# Fitting a two-helix minibinder to a bacterial PH domain

The starting design is a 63-residue minibinder with two helices joined by a loop. It lies against a bacterial Pleckstrin homology domain-containing protein from Microbacteriaceae.

Target: MSNRNTLVIDGDLLRVRPRGLDRFWCFRRELAVPLASISEVRVLPKKGVARGLRTLGLDLGFKISGTYYAEGSVNFWNYRAAGPLLAITLAPAQEGFTHLFLSVGDPEELRERIEKARAARR

Starting design: SQEKIDEIKDVLEDAEEFTKDIKQAIKENEGTENGEKVAKKMTKALELMKIATKIEIIKILNQ

Predicted structure:
């Protein structure tokens, strides 16, 4: 139920687009990252991820959107409960972000789709 | 345009869902040790949401 981001594989890029009001909370309409920069894609329970310190955005517990600092990295969040999130790790960081933590409609399906796209481009 | 209308509908639907999540958070914490603190935080979030909704609609109309 927590489909808060539209993800589009567009050539060599993964385009992440916050939906609705989340554009306001995330201060952007899109974050585009090269598929080559994605080092890991996981589906994680929200409680298994350290949110860290908010630098800019909205944190209501059930909703976490914006820019966060944790464990030496700056991370992008756009999450709304309930359910697991899609965790994307970037190496090198893109636009300063090391991790993306996203609510999507079907996290496992998207993880598999991204993994296939990454494999096809290696 | 129809694309702008669809984006505005998405914002308004999101605002409705946000309101429902807020009310549920207040209800789930009612009578608990943190109930008053949660209610105050959630009421502030609704005020911010109203402002955000107006701003996003203005942005959509001006794109």
């Amino acid at each position: 139920m927590s489909n808060r981001n539209t993800l589009v594989i567009d050539g060599d890029l993964l385009r992440v687009r916050p939906r609705g009001l989340d554009r306001f909370w995330c201060f952007r309409r899109e974050l585009a990252v090269p598929l080559a920069s994605i080092s890991e894609v996981r589906v994680l329970p929200k409680k298994g991820v350290a949110r860290g310190l908010r630098t800019l955005g909205l944190d209501l517990g059930f909703k976490i959107s914006g820019t966060y600092y944790a464990e030496g990295s700056v991370n992008f969040w756009n999450y709304r409960a309930a359910g697991p999130l899609l965790a994307i790790t970037l190496a090198p960081a893109q636009e300063g972000f090391t991790h993306l933590f996203l609510s999507v409609g079907d996290p496992e399906e998207l993880r598999e789709r991204i993994e296939k796209a990454r494999a096809a481009r290696r | 345009s129809q694309e702008k209308i669809d984006e505005i509908k998405d914002v308004l639907e999101d605002a409705e869902e946000f309101t429902k999540d807020i009310k549920q958070a207040i209800k789930e914490n009612e009578g608990t040790e943190n109930g008053e603190k949660v209610a105050k935080k959630m009421t502030k979030a609704l005020e911010l949401m109203k402002i955000a909704t107006k701003i996003e609609i203005i942005k959509i109309l001006n794109q």

On helix 1, the binder's E7, D10, D14, E17 and D21 form salt bridges with the target's arginines R4, R19, R29 and R80. Binder V11, M49 and E56 gather around target L21, while binder L48, A52 and I55 cover the target's helical residues F24 and W25. Further along, binder F18, I22, A25, K41, M42 and A45 meet the target loop bearing L58, L60 and F62.

Every structure and binding outcome here is computed, and none has been measured. Each variant is built on the working design, the best so far, and compared with it. Replacements are always in the binder.

## The two helices around target L21

Does binding rise after M49->Q?

Prediction: No, it falls. Position 49, on helix 2, rests against target L21 as either methionine or glutamine. A polar amide may be a poorer neighbour for leucine than a thioether of similar reach, although the contacts themselves show no loss.

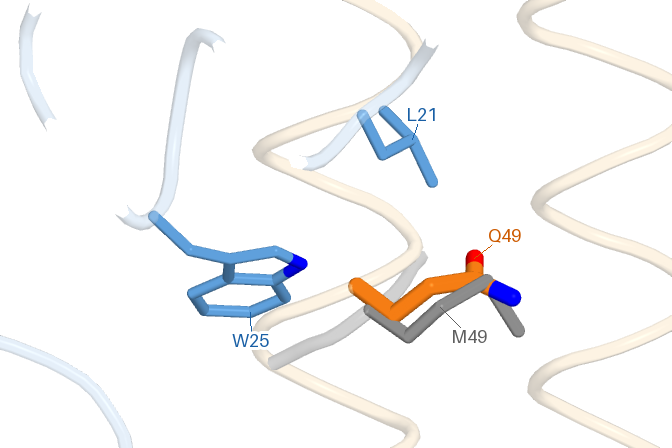
M49->Q beside target L21 and W25, with the old side chain gray, the new one orange and the target's residues blue. In every panel, a dashed line is a polar contact in that particular model; only those that persist from model to model count as bonds in the text.

Is the effect of E7->Y, A15->N and K41->R on binding an increase, a decrease or neither?

Prediction: A large decrease. The variant has no reliable docked position. In the working design, E7 pairs with target R29, A15 grazes target L21, and K41 lies on target L60. Tyrosine cannot keep that salt bridge, but either of the other replacements could also be responsible.

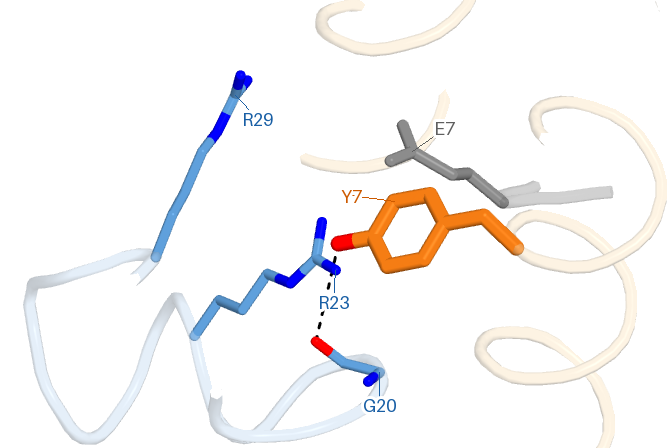
E7->Y with target G20, R23 and R29.

Is this binder improved by A15->Y, M49->Y and A52->V?

Prediction: It appears not; binding worsens sharply. No dependable complex emerges. A15 and M49 flank target L21 from opposite helices, and A52 sits against target F24 and W25. Two added rings and a branched side chain plausibly overfill this region.

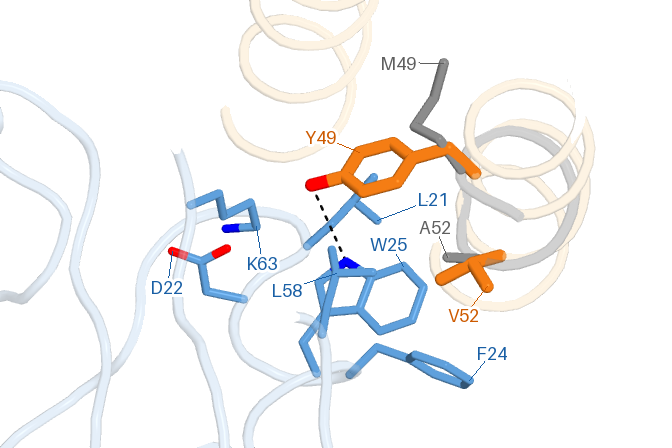
M49->Y and A52->V near target L21, F24 and W25.

Is binding enhanced in the variant with A52->L, I55->V and E56->D?

Prediction: No, it is greatly diminished. Leucine 52 still meets target F24 and W25, but the shorter valine 55 loses steady contact with F24. Aspartate 56 keeps F24 and trades target L21 for a salt bridge with target R23, while binder V11 loses target G20. The new charge pair evidently does not offset the other changes.

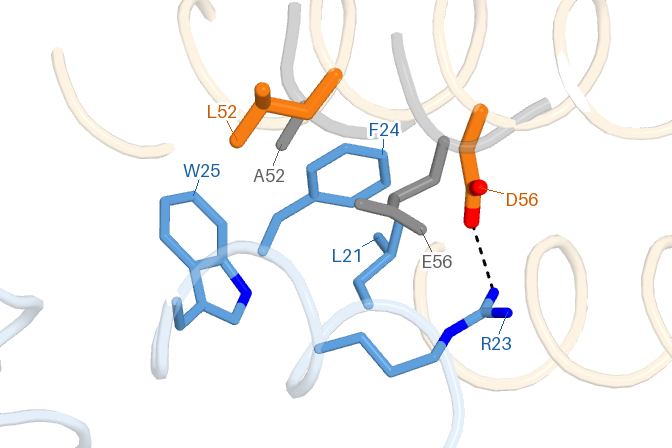
E56->D and A52->L among target L21, R23, F24 and W25.

Gain, loss or no change from A15->L, A25->T and I55->Q?

Prediction: A large loss. The binder's placement becomes uncertain. A15 lies at the edge of target L21, A25 on target F62, and I55 on target F24. Crowding at 15 or polar groups beside the rings could contribute, but this variant cannot separate them.

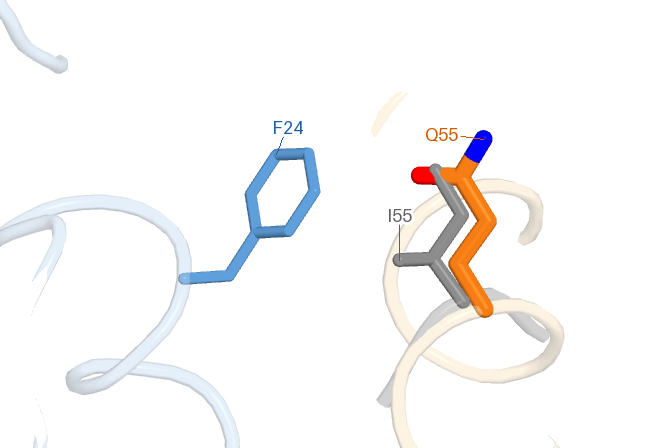
I55->Q next to target F24.

Is binding better after V11->S, M49->F and A52->Y, or not?

Prediction: Not better; it is far worse. The variant finds no convincing fit. Serine removes the hydrocarbon that V11 lays over target G20 and L21, while the rings at 49 and 52 must find room beside target L21, F24 and W25. An aromatic target patch need not have space for more aromatics.

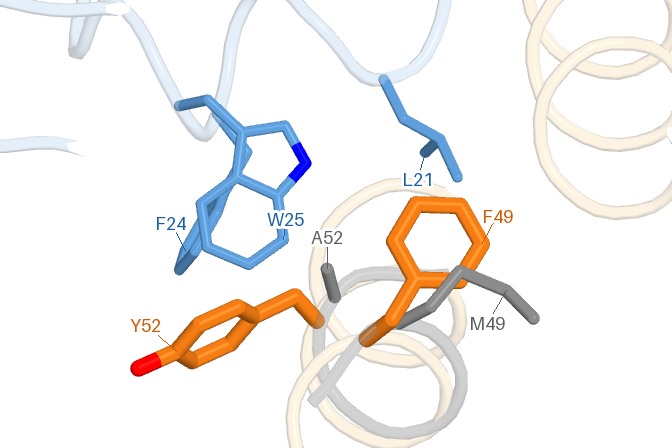
A52->Y and M49->F facing target L21, F24 and W25.

## The acidic residues and their nonpolar neighbours

Does binding rise after D10->E, I22->M and M49->T?

Prediction: Yes, it rises greatly. D10 pairs with target R19 and hydrogen-bonds to the backbone of target G20. The longer glutamate reaches both R19 and target R23, and lies against G20 instead. Position 22 moves from target F62 to L60, and threonine 49 only brushes target L21 and W25. Elsewhere, binder F18 picks up target F62, binder D14 stops packing against target L21, and binder D21 loses its salt bridge with target R80.

The extra reach at 10 is an attractive explanation, but no replacement is tested alone. All three are carried into the working design.

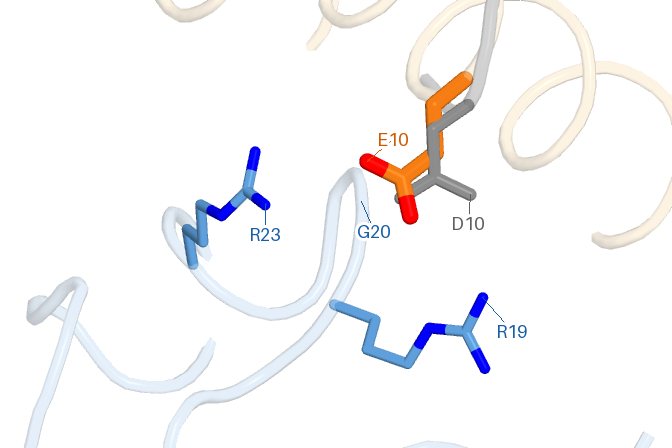
D10->E with target R19, G20 and R23.

Is the effect of V11->L, D14->W and A52->F an increase in binding, a decrease or neither?

Prediction: A large decrease. No trustworthy arrangement is found. D14 pairs with target R4 and R80 and hydrogen-bonds to the backbone of target L21. Tryptophan removes the charge behind those pairings, while the other replacements add bulk against target G20 and L21 (position 11) and F24 and W25 (position 52).

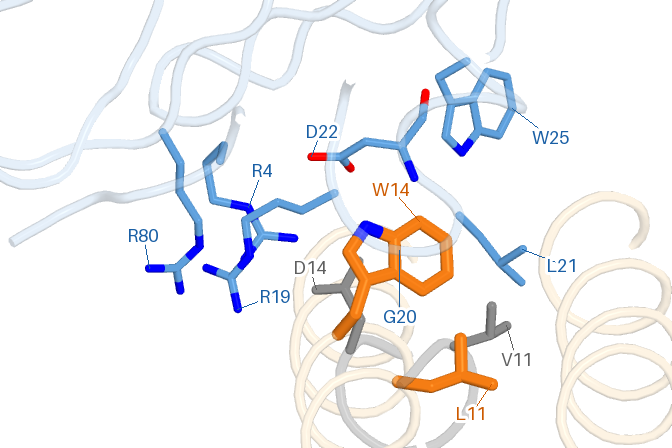
D14->W and V11->L near target R4, G20, L21 and R80.

Is this binder improved by A52->M?

Prediction: It appears not; binding is much worse. This replacement alone leaves the binder without a reliable placement. Alanine's methyl group sits against target F24 and W25, and even flexible, nonpolar methionine cannot stand in for it. The likely reason is lack of room, which fits the poor showing of every earlier variant that enlarges 52.

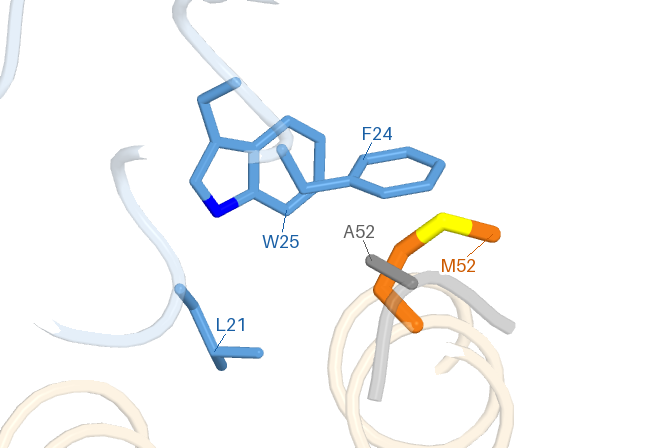
A52->M beside target L21, F24 and W25.

Is binding enhanced by F18->Y, A52->D and E56->D together?

Prediction: No, it is greatly diminished. The docking becomes unreliable. F18 is surrounded by target W25, L58, L60, F62, K63 and R80, where an added hydroxyl may not fit. Aspartate 52 would put a charge against target F24 and W25, and aspartate 56 shortens a side chain lying on target L21 and F24.

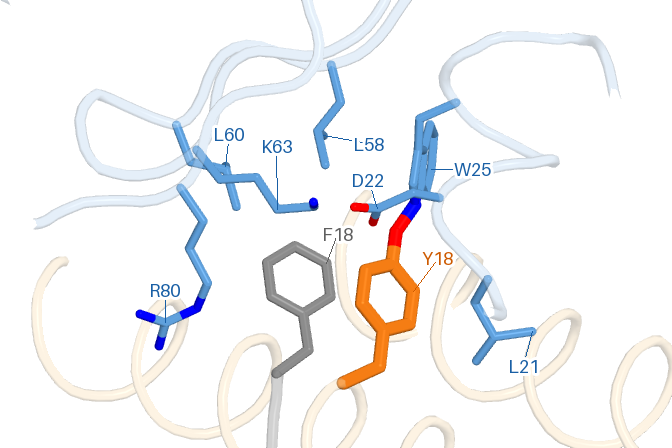
F18->Y among target W25, L58, L60, K63 and R80.

## The connecting loop and helix 2

Gain, loss or no change from E33->K?

Prediction: No appreciable change. Position 33 is in the binder's loop, and neither side chain keeps contact with the target. Reversing a charge here seems to matter little, even against an arginine-rich site. The working design keeps E33.

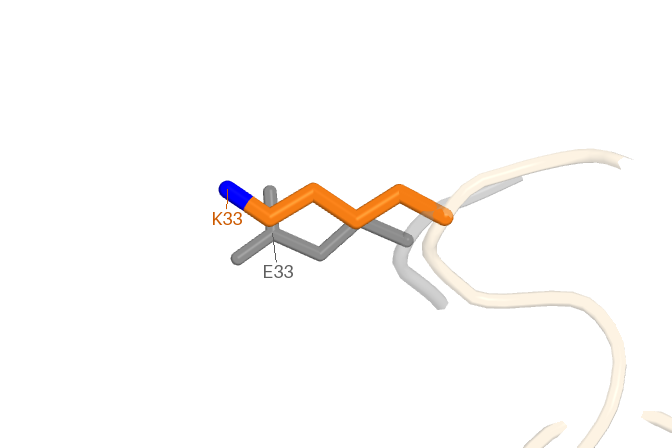
E33->K, with no target residue close enough to draw.

Is binding better after E47->I, or not?

Prediction: Not better; about the same. Neither residue at this helix 2 position steadily touches the target, so the added hydrophobic surface presumably has nothing to bury against. E47 stays.

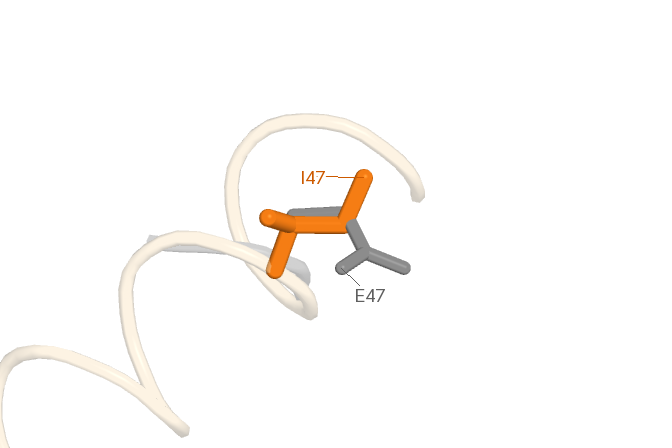
E47->I, with no target residue near enough to show.

## From target R80 to F24

Does binding rise after D14->F, F18->W and A52->E?

Prediction: No, it falls steeply. No credible complex forms. Phenylalanine 14 cannot make salt bridges with target R4 and R80, tryptophan 18 needs more room between target W25 and the L60 loop, and glutamate 52 brings size and charge to target F24 and W25. Any of these could be enough.

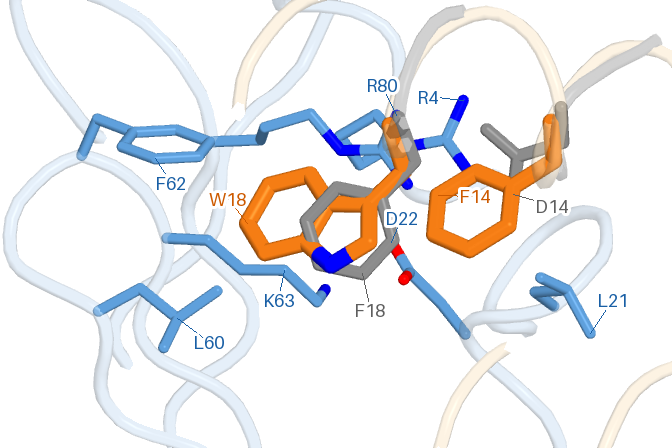
D14->F and F18->W, laid onto the earlier design's pose, near target R4, L21, L60, F62 and R80.

Is the effect of E56->D on binding an increase, a decrease or neither?

Prediction: A large decrease. Glutamate 56, late in helix 2, lies against target L21 and F24, whereas aspartate only skims target G20, L21 and R23. The charge is unchanged, so the missing methylene probably costs reach and packing. This replacement could also account for much of the loss in the earlier variants containing it.

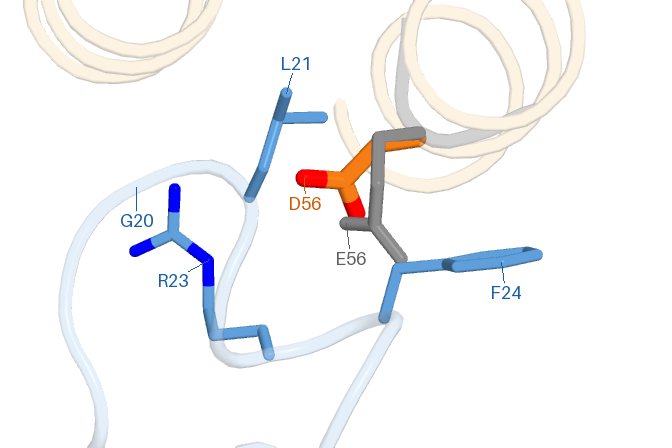
E56->D with target G20, L21, R23 and F24.

Is this binder improved by F18->L?

Prediction: It appears so. Leucine keeps target W25, F62 and K63 while giving up L58, L60 and R80. Binder D21 regains its salt bridge with target R80. Binder D14 loses its own with R80, but also escapes the nearby like charge of target D22, and binder E56 no longer lies on target L21.

A smaller nonpolar residue may let helix 1 settle more comfortably, even though it touches less of the target. L18 joins the working design.

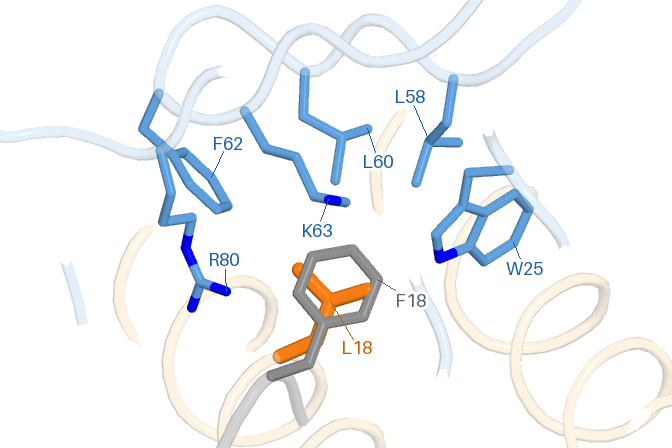
F18->L among target W25, L58, L60, F62, K63 and R80.

## Target W25 and the L60 loop

Is binding enhanced in the L48->M variant?

Prediction: No, it is essentially unaltered. Leucine 48 rests on target W25, which methionine only grazes, and binder E10 loses its salt bridge with target R23. Neither contact seems decisive, which also cautions against crediting that bridge with the earlier large gain. L48 stays.

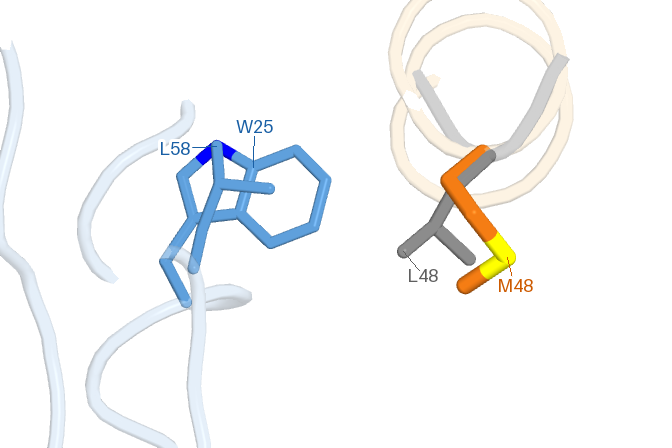
L48->M beside target W25 and L58.

Gain, loss or no change from A25->V, E36->P and I55->T?

Prediction: No real change. Binder A25 by now has no steady target contact; valine reaches target F62, while binder M42 loses it. Position 36 stays clear of the target, and threonine 55 still meets target F24, perhaps because it retains isoleucine's branching and a methyl group. Small effects may cancel, and none of these replacements is kept.

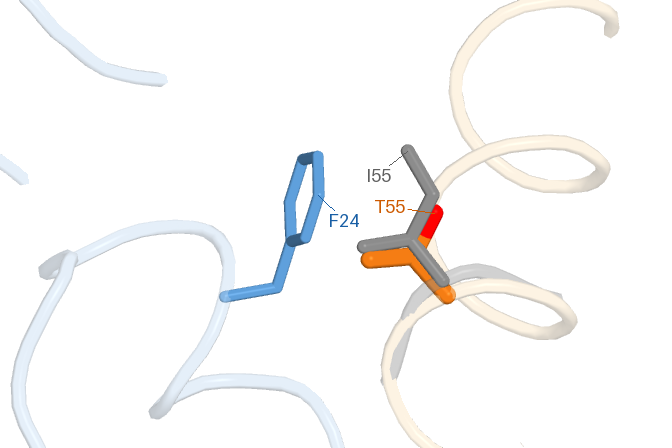
I55->T next to target F24.

Is binding better after L18->R, A45->S and L48->I, or not?

Prediction: Not better; it is much worse. The binder has no dependable position. Arginine replaces a leucine nestled against target W25, F62 and K63, bringing positive charge close to target K63 and R80. That is a plausible cause, but serine 45 also adds polarity at target L60, and isoleucine 48 changes the shape offered to target W25.

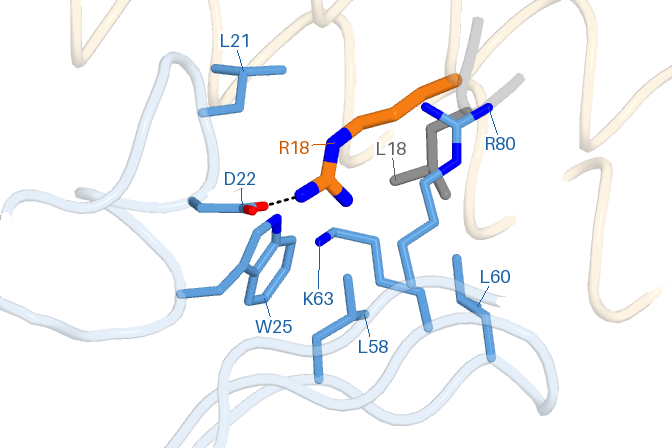
L18->R near target W25, L60, K63 and R80.

## What this target wants

The best design overall carries D10->E, F18->L, I22->M and M49->T. It is predicted to bind far better than the start, with a confidently modelled interface.

Final design: SQEKIDEIKEVLEDAEELTKDMKQAIKENEGTENGEKVAKKMTKALELTKIATKIEIIKILNQ

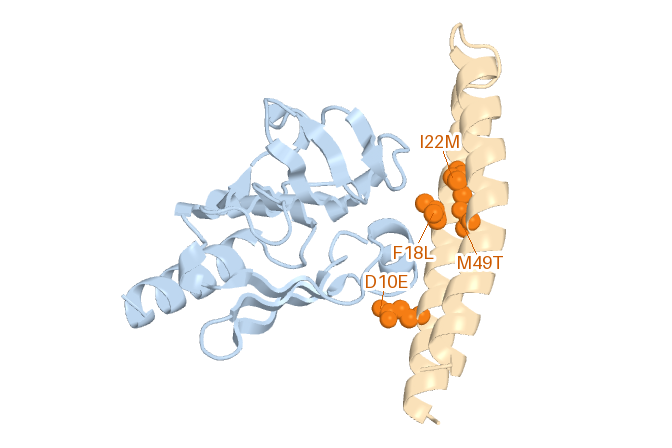
The whole final complex, with the target pale blue, the binder pale orange and side chains that differ from the start as orange spheres.

The predictions favor an acidic stripe along helix 1. Binder E7 meets target R29, E10 meets R19 and R23, D14 meets R4 and the L21 backbone, and D21 meets R80. Variants with aromatics at 7 or 14 fare badly, though always alongside other replacements.

They also favor modestly sized nonpolar side chains at the centre. Binder V11 covers target G20 and L21, and leucine at 18 suits target W25, F62 and K63 better than phenylalanine does. Binder M22, K41, M42 and A45 enclose target L60, while binder L48, A52 and I55 cover target F24 and W25. Positions 48 and 55 allow some variation, and threonine serves at 49, where glutamine is predicted to bind less well than methionine.

The clearest things to avoid are enlarging A52 and shortening E56, even though E56 is not among the final design's main contacts. Large rings at 49 and a positive charge at 18 are also suspect, on weaker evidence. The replacements tried away from the target, at 33 and 47, bring no predicted benefit.